Charge and Fit at a Basic Strand Surface of Bacterial Topoisomerase II

The site considered here sets charges of both signs close together. Strand residues K10, R32, R37 and R38 of the target are basic, while D34 and D35, in the adjoining loop, are acidic. Y12, Y58 and A76 add less polar surface, and G36 exposes backbone. A side chain that suits one of these residues may therefore sit poorly beside its neighbour. The target is bacterial topoisomerase II, an enzyme that passes one DNA duplex through another; the sequence shown may be a single domain of it.

Target sequence: MARNQVIRFKLYLSYDQFLAVYQGIANTVNVRADDGRRIQFPASKIQRFLTKDGIQGYFEMELTPHNKFVAINRIA

The binder is an antibody Fv, a VH and a VL domain. Residues are numbered sequentially along each chain as shown, not by an antibody scheme.

Starting VH and VL sequences: VH: EVQLVQSGAEVKKPGASVKVSCKASGYTITNYETYWVRQAPGQGLEWIGEIFLPLNFINFNEKFKSRATLTVDTSTSTAYLELSSLRSEDTAVYYCARQSIDNYWGQGTLVTVSS VL: DIQMTQSPSSLSASVGDRVTITCKASQNIYSALAWFQQKPGKAPKGLIYSASNLQSGVPSRFSGSGSGTDFTLTISSLQPEDFATYYCQQFWDDPLTFGQGTKVEIK

Structure prediction before any mutation:
Amino acid sequence: MARNQVIRFKLYLSYDQFLAVYQGIANTVNVRADDGRRIQFPASKIQRFLTKDGIQGYFEMELTPHNKFVAINRIA
Amino acid sequence: EVQLVQSGAEVKKPGASVKVSCKASGYTITNYETYWVRQAPGQGLEWIGEIFLPLNFINFNEKFKSRATLTVDTSTSTAYLELSSLRSEDTAVYYCARQSIDNYWGQGTLVTVSS
Amino acid sequence: DIQMTQSPSSLSASVGDRVTITCKASQNIYSALAWFQQKPGKAPKGLIYSASNLQSGVPSRFSGSGSGTDFTLTISSLQPEDFATYYCQQFWDDPLTFGQGTKVEIK
Repeated sequence: MARNQVIRFKLYLSYDQFLAVYQGIANTVNVRADDGRRIQFPASKIQRFLTKDGIQGYFEMELTPHNKFVAINRIA
Repeated sequence: EVQLVQSGAEVKKPGASVKVSCKASGYTITNYETYWVRQAPGQGLEWIGEIFLPLNFINFNEKFKSRATLTVDTSTSTAYLELSSLRSEDTAVYYCARQSIDNYWGQGTLVTVSS
Repeated sequence: DIQMTQSPSSLSASVGDRVTITCKASQNIYSALAWFQQKPGKAPKGLIYSASNLQSGVPSRFSGSGSGTDFTLTISSLQPEDFATYYCQQFWDDPLTFGQGTKVEIK
């Protein structure tokens, strides 16, 4: 049975920066993961972490072996 | 089998430009970042920059930003680094690499800059 | 820029020895660190990604540990093919800096 993937990355966007991304044509976020890859995912996947201070943190994203989204959590 | 094959050694004079090629096989070049790194003789490794076409993302070490150009020709599966206004300090082996969990590197291209 | 400082700069060891190499980051980089092996005249080869994950095809005698600022590469039982220079590289912030390298030599 194949294991799910775990990808960690930082993300620091002000409130207005996040709104611009979320309302943009692609509505995607581009980040560098700890494994060195650049990854892109829908801004909606991190929307629940939005506060008045924007998106601020170090995150862990879990994917299936076939790159399907499972979960994302703020881990610092 | 994933393979990155680079162009041959070059000798250049100060002020010239060099264009190093990196032909990718065994994978779709647009699915991965291509990194460029150099190593001066007897020295450590220095990151030059990266290119990822799907996002139109090109990023450089600030040191090289004004002199370096990164491109990818998808029809030939080949990445290129062009470095202009060469100086003797640019003498190094230049490497391309695929940035991913399963990292792959080209064999290196020696560029010698001498007057 | 994030400075990566490796220790030691070089070491001598015998086949079968346990070898430990450290890498220290000038700021918290969480787990955004990789380890590479380079033999003379050859391109670097990836060993460890995200501080502790072994790359495919790399022998299990190699392991990585640490997070934050302090990282360790361990070779549990040194083999003849392991005499090389080892580098760490951080992926937290641009420019993606390398450590200065650690040369592992035959005793």

Structures and rankings alike are computed, and no effect described here has been measured in an experiment. Each design modifies the incumbent, the best-ranked design so far, which at the outset is the starting Fv.

1. The first design combines VH Y35N with VL F91Y. In the incumbent, Y35 in CDR-H1 hydrogen-bonds to target R32 and to the backbone of G36, while F91 in CDR-L3 lies against R32 and G36. Predicted affinity falls sharply, and the incumbent stands. The model no longer places the two proteins together with confidence, so no new contacts can be read. Asparagine is shorter than tyrosine and may not reach the same partners, but the effect of F91Y cannot be separated from it.

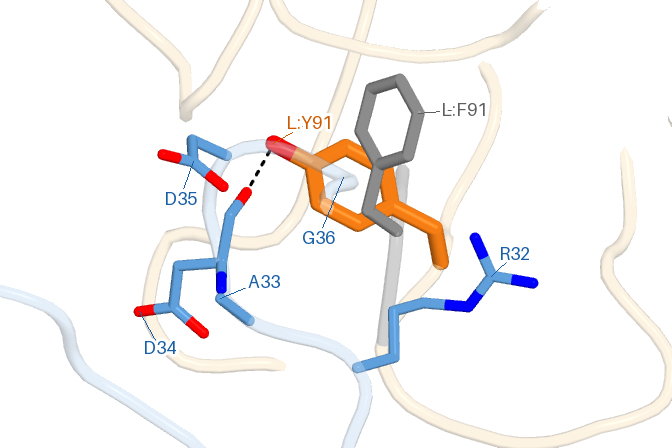
Close-up of VL F91Y near target R32, A33, D34, D35 and G36, with the old side chain in gray, the new one in orange and target residues in blue. Throughout, dashed lines are the polar contacts of just the one model drawn; the discussion ignores those that don't recur across predictions.

2. A single replacement follows, VL A32H. A32, in CDR-L1, rests its small side chain against target D34. The design ranks far lower than the incumbent, which is kept. No dependable arrangement of the complex emerges. Histidine is much larger than alanine, and the likely difficulty is a lack of room beside D34.

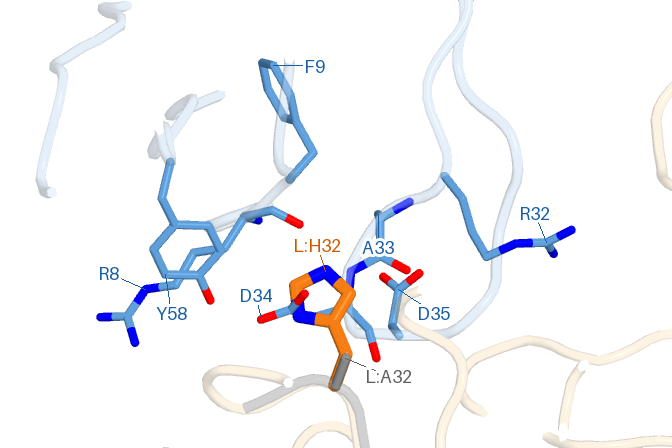
VL A32H laid onto the earlier design's pose, with target R8, F9, R32, A33, D34, D35 and Y58.

3. Two VH replacements come together here, Y35H and E50K. Y35 provides the hydrogen bonds to R32 and the G36 backbone, and E50, in CDR-H2, forms a salt bridge with target R32. Predicted affinity drops by a wide margin, leaving the incumbent in place. The interface is not confidently modelled. Lysine would set a positive charge near the positive R32, a plausible source of repulsion, though Y35H may contribute as well.

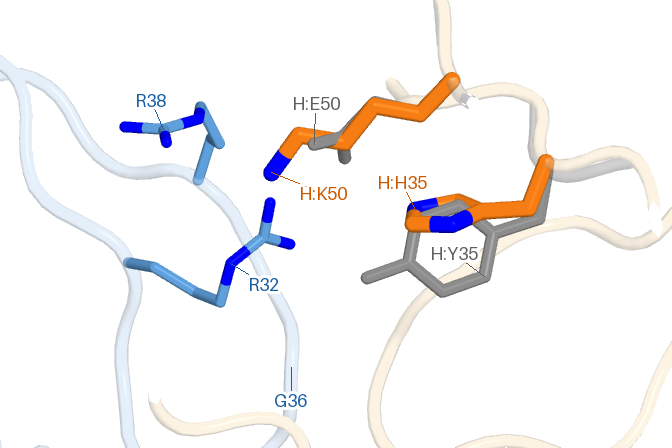
VH E50K and Y35H laid onto the earlier design's pose, with target R32, G36 and R38.

4. This design carries VH N59W and VL S31I. N59, in CDR-H2, has no lasting contact with the target; S31, in CDR-L1, only grazes D34 and Y58. Despite these modest starting roles, the design is predicted to rank far lower, and neither replacement is retained. Its binding arrangement is lost in the model. The old contacts do not explain so large a fall. Both new side chains are bulkier and less polar, which may matter, but the pair leaves the cause open.

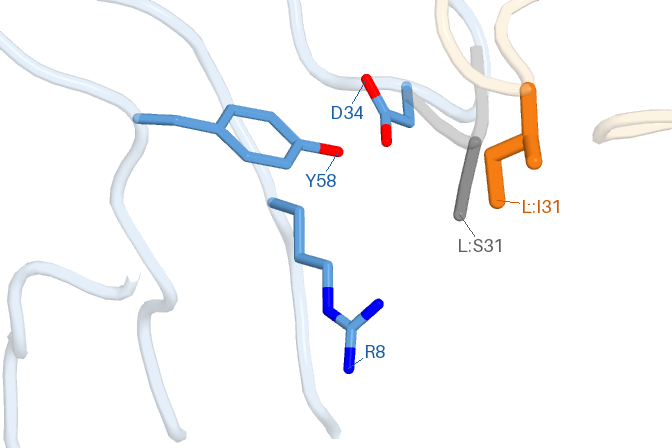
VL S31I near target R8, D34 and Y58.

5. VL Y49D and L96G are tested as a pair. Y49, a framework residue, lies against target D35, and L96, in CDR-L3, covers part of R32. The predicted ranking collapses, so the incumbent is unchanged. No reliable contacts remain to describe. Aspartate would bring a negative charge towards the negative D35, while glycine has no side chain with which to cover R32; either loss could be responsible.

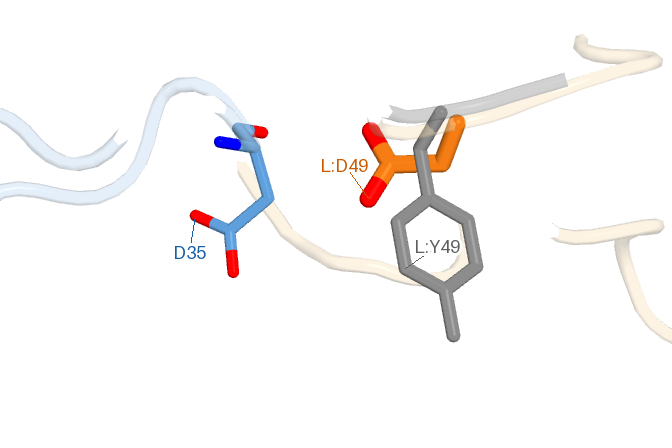
VL Y49D laid onto the earlier design's pose, with target D35.

6. Here VL A32V is joined by D94E. A32 sits against target D34, and D94, in CDR-L3, makes only slight contact with R32. Both replacements are conservative: one adds a little bulk, the other lengthens an acid without altering its charge. Even so, predicted affinity falls steeply and neither is adopted. The model gives no trustworthy placement. Limited space around A32 is one possible reason, but the paired D94E prevents a firm reading.

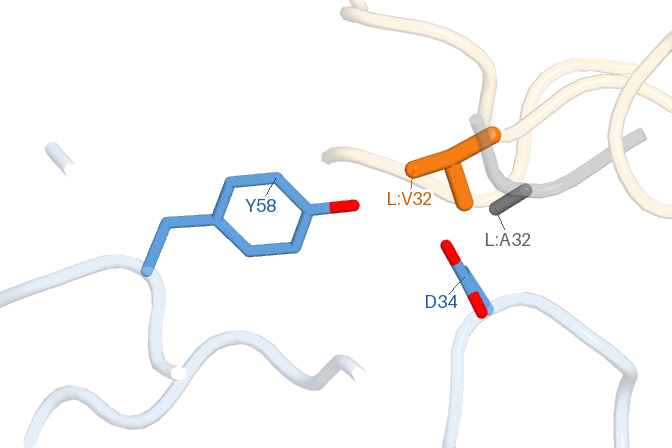
VL A32V near target D34 and Y58.

7. The next design contains VL Y30I and F91E. Y30, in CDR-L1, stacks its side chain against target Y58 and A76; F91 covers R32 and G36. The result ranks far below the incumbent, which remains the reference. Once more the modelled complex is too uncertain to yield contacts. Isoleucine lacks the aromatic ring that Y30 offers to Y58, a likely cost, yet the share due to F91E is unknown.

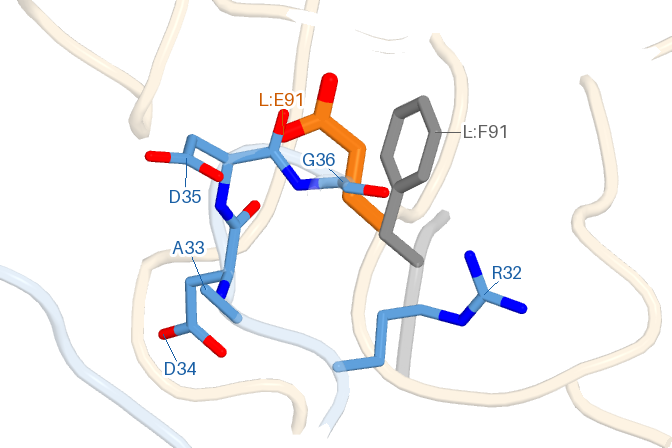
VL F91E laid onto the earlier design's pose, with target R32, A33, D34, D35 and G36.

8. VL S31G and F91A both reduce side-chain size. S31 brushes D34 and Y58, whereas F91 makes broader contact with R32 and G36. Predicted affinity rises, and the incumbent now carries both replacements. G31 and A91 make only light contacts of their own, but VH Q99 gains a hydrogen bond to the G36 backbone and VL D94 a salt bridge with target R38. Removing the bulky ring at 91 may leave room for these polar contacts, although S31G cannot be excluded as a contributor.

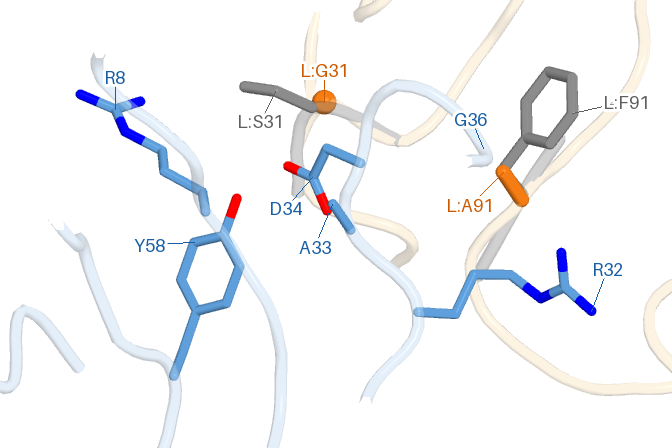
VL F91A and S31G near target R8, R32, A33, D34, G36 and Y58.

9. One replacement is made in this design, VL D93S. D93, in CDR-L3, forms a salt bridge with target K10. The change is predicted to lower the ranking severely, and D93 is kept. The model loses its confident view of the interface. Serine is polar but uncharged, so the probable cause is the loss of the charge pairing with K10.

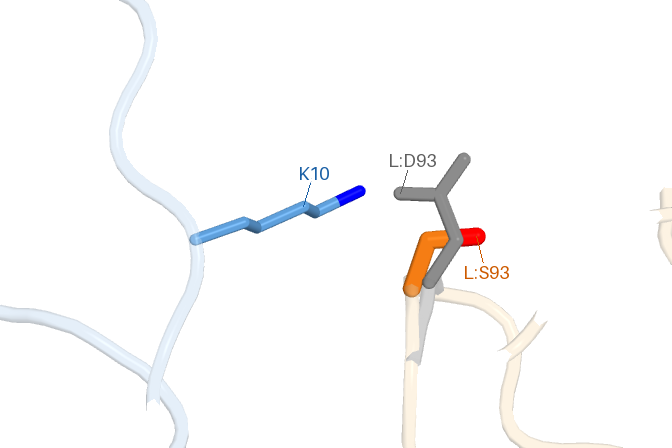
VL D93S laid onto the earlier design's pose, with target K10.

10. The neighbouring position is altered alone, as VL D94Q. In the current incumbent, D94 forms salt bridges with target R32 and R38. Predicted affinity falls greatly, and the aspartate stays. No dependable contacts are modelled for Q94. Glutamine can still hydrogen-bond but has no negative charge, which probably leaves the two arginines without the partner they had.

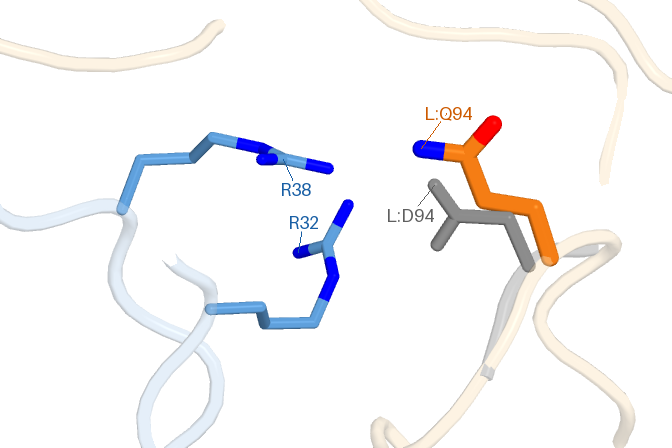
VL D94Q laid onto the earlier design's pose, with target R32 and R38.

11. VL G31Y is combined with L96S. G31 lies lightly beside target D34 and Y58, and L96 rests on R32. This design ranks much lower by prediction; the incumbent keeps G31 and L96. The placement of the complex is again unresolved. Tyrosine adds considerable bulk where there was none, and serine offers less nonpolar surface than leucine. Either could weaken the fit, and the pair does not show which does.

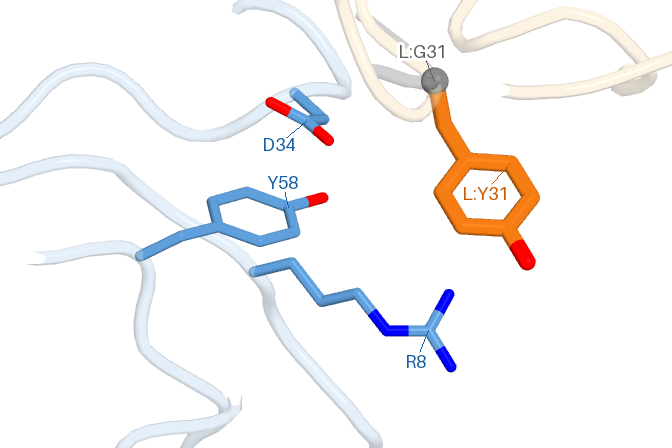
VL G31Y near target R8, D34 and Y58.

12. In this design VL G31S restores the serine of the starting Fv, and W92Y exchanges one aromatic residue for another. G31 has only slight contact with D34 and Y58. W92, in CDR-L3, lies against K10 and Y58, and its backbone hydrogen-bonds to K10. The design is predicted to rank higher, and both replacements are carried forward. Y92 still lies against K10 and Y58 but no longer shows the backbone hydrogen bond. VL D93 adds contact with K10, while VH E33 loses its contact with the side chain of R38. A smaller aromatic ring seems sufficient here, though the contacts do not clearly explain the gain.

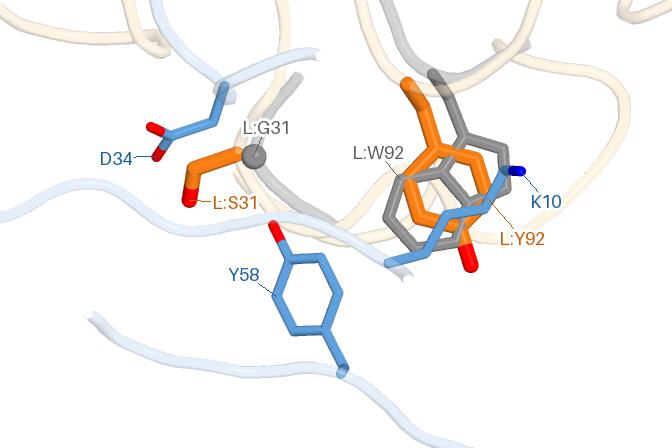
VL W92Y and G31S near target K10, D34 and Y58.

13. VH P54K changes a CDR-H2 residue that has no steady contact with the target. Predicted affinity rises, and K54 joins the incumbent. The lysine itself still has no steady target contact. Elsewhere, VH E33 now hydrogen-bonds to the backbone of R38, and F52 and L55 settle against R38. The benefit therefore appears indirect, perhaps through a small shift in the loop once proline's rigid ring is gone; the contacts do not settle the point.

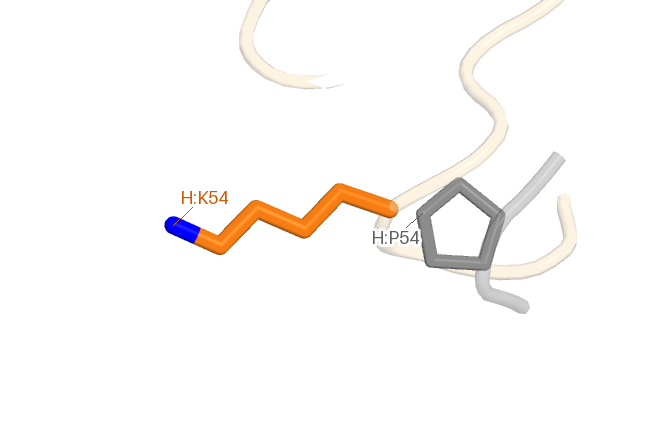
VH P54K, with no target residue close enough to be drawn.

14. VL A32H returns, now with Y49F. A32 is in contact with target D34 and Y49 with D35. Against the improved incumbent, this design ranks far lower in the predictions, and neither replacement is retained. Its interface cannot be modelled reliably. The size of histidine is again a likely obstacle, as when A32H was made alone; whether losing the tyrosine hydroxyl at 49 also matters is not shown.

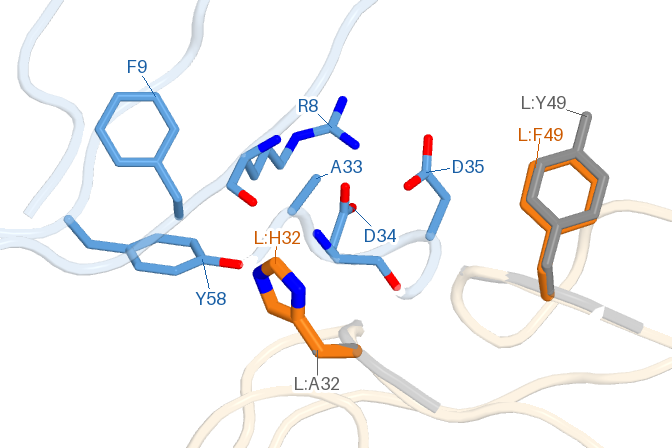
VL A32H and Y49F laid onto the earlier design's pose, with target R8, F9, A33, D34, D35 and Y58.

15. VL S50K accompanies D94N. S50, in CDR-L2, touches D34 and D35 lightly, and D94 holds its salt bridges with R32 and R38. A steep fall in predicted affinity follows, and the incumbent is unchanged. No confident complex is available to show whether K50 meets the aspartates. Asparagine lacks the charge of D94, which fits the earlier fall with D94Q, but a contribution from S50K remains possible.

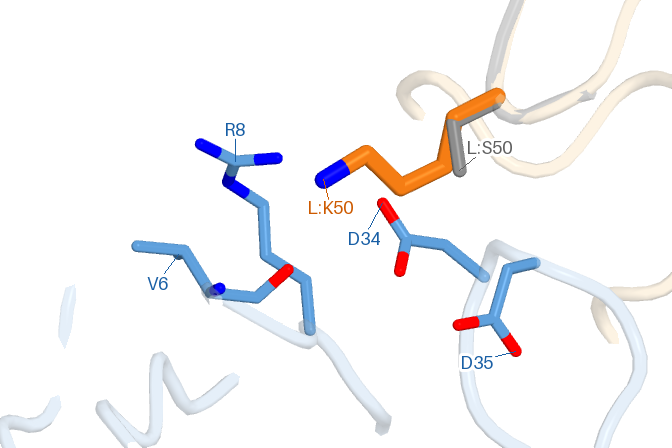
VL S50K laid onto the earlier design's pose, with target V6, R8, D34 and D35.

The best-ranked design overall is the one that introduced VH P54K. It differs from the starting Fv by that replacement and by VL F91A and W92Y, with S31 restored. It is predicted to rank far higher than the start, with a confidently modelled interface.

Final VH and VL sequences: VH: EVQLVQSGAEVKKPGASVKVSCKASGYTITNYETYWVRQAPGQGLEWIGEIFLKLNFINFNEKFKSRATLTVDTSTSTAYLELSSLRSEDTAVYYCARQSIDNYWGQGTLVTVSS VL: DIQMTQSPSSLSASVGDRVTITCKASQNIYSALAWFQQKPGKAPKGLIYSASNLQSGVPSRFSGSGSGTDFTLTISSLQPEDFATYYCQQAYDDPLTFGQGTKVEIK

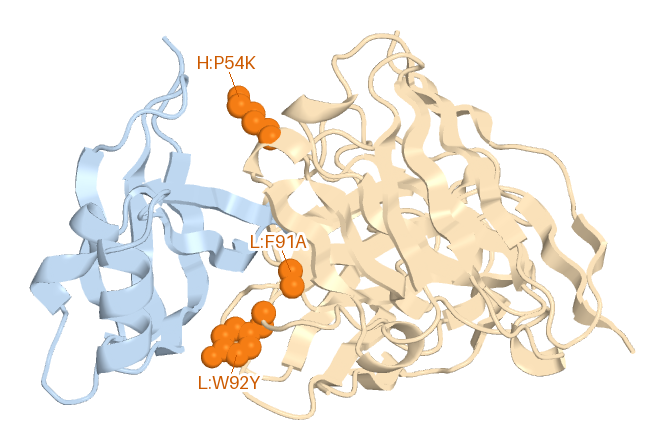
The whole final complex, with the target in pale blue, the binder in pale orange and the side chains that differ from the start as orange spheres.

The predictions favor a binder that meets this target's basic residues with well-placed acids. In the final model, VH E33 and E50 and VL D94 pair with R32, R38 or both, while VL D93 pairs with K10. The single replacements D93S and D94Q indicate that polarity without charge is a poor substitute at those two positions. E50K also fared badly, but only alongside Y35H.

Around these charges, the interface favors side chains that cover the surface. VH F52, L55 and F57 lie against R38, VH I101 against R37 and VL L96 against R32. VL Y30 meets Y58 and A76, and VL Y92 meets K10 and Y58. VH Q99 supplies a hydrogen bond to the G36 backbone. The case for keeping Y30 and L96 is tentative, since each was replaced only as part of a pair.

Near the acidic loop, small residues are the safer choice. VL A32 should stay small: histidine fails there even alone. At VL 31, serine and glycine both occur in successful designs, while isoleucine and tyrosine appear only in unsuccessful pairs. Alanine at VL 91 accompanies a gain, though not in isolation. An acid facing D35 from VL 49 is best avoided on charge grounds, with the same caution about paired changes. Finally, VH P54K suggests that a residue without steady target contact can still influence the predicted fit.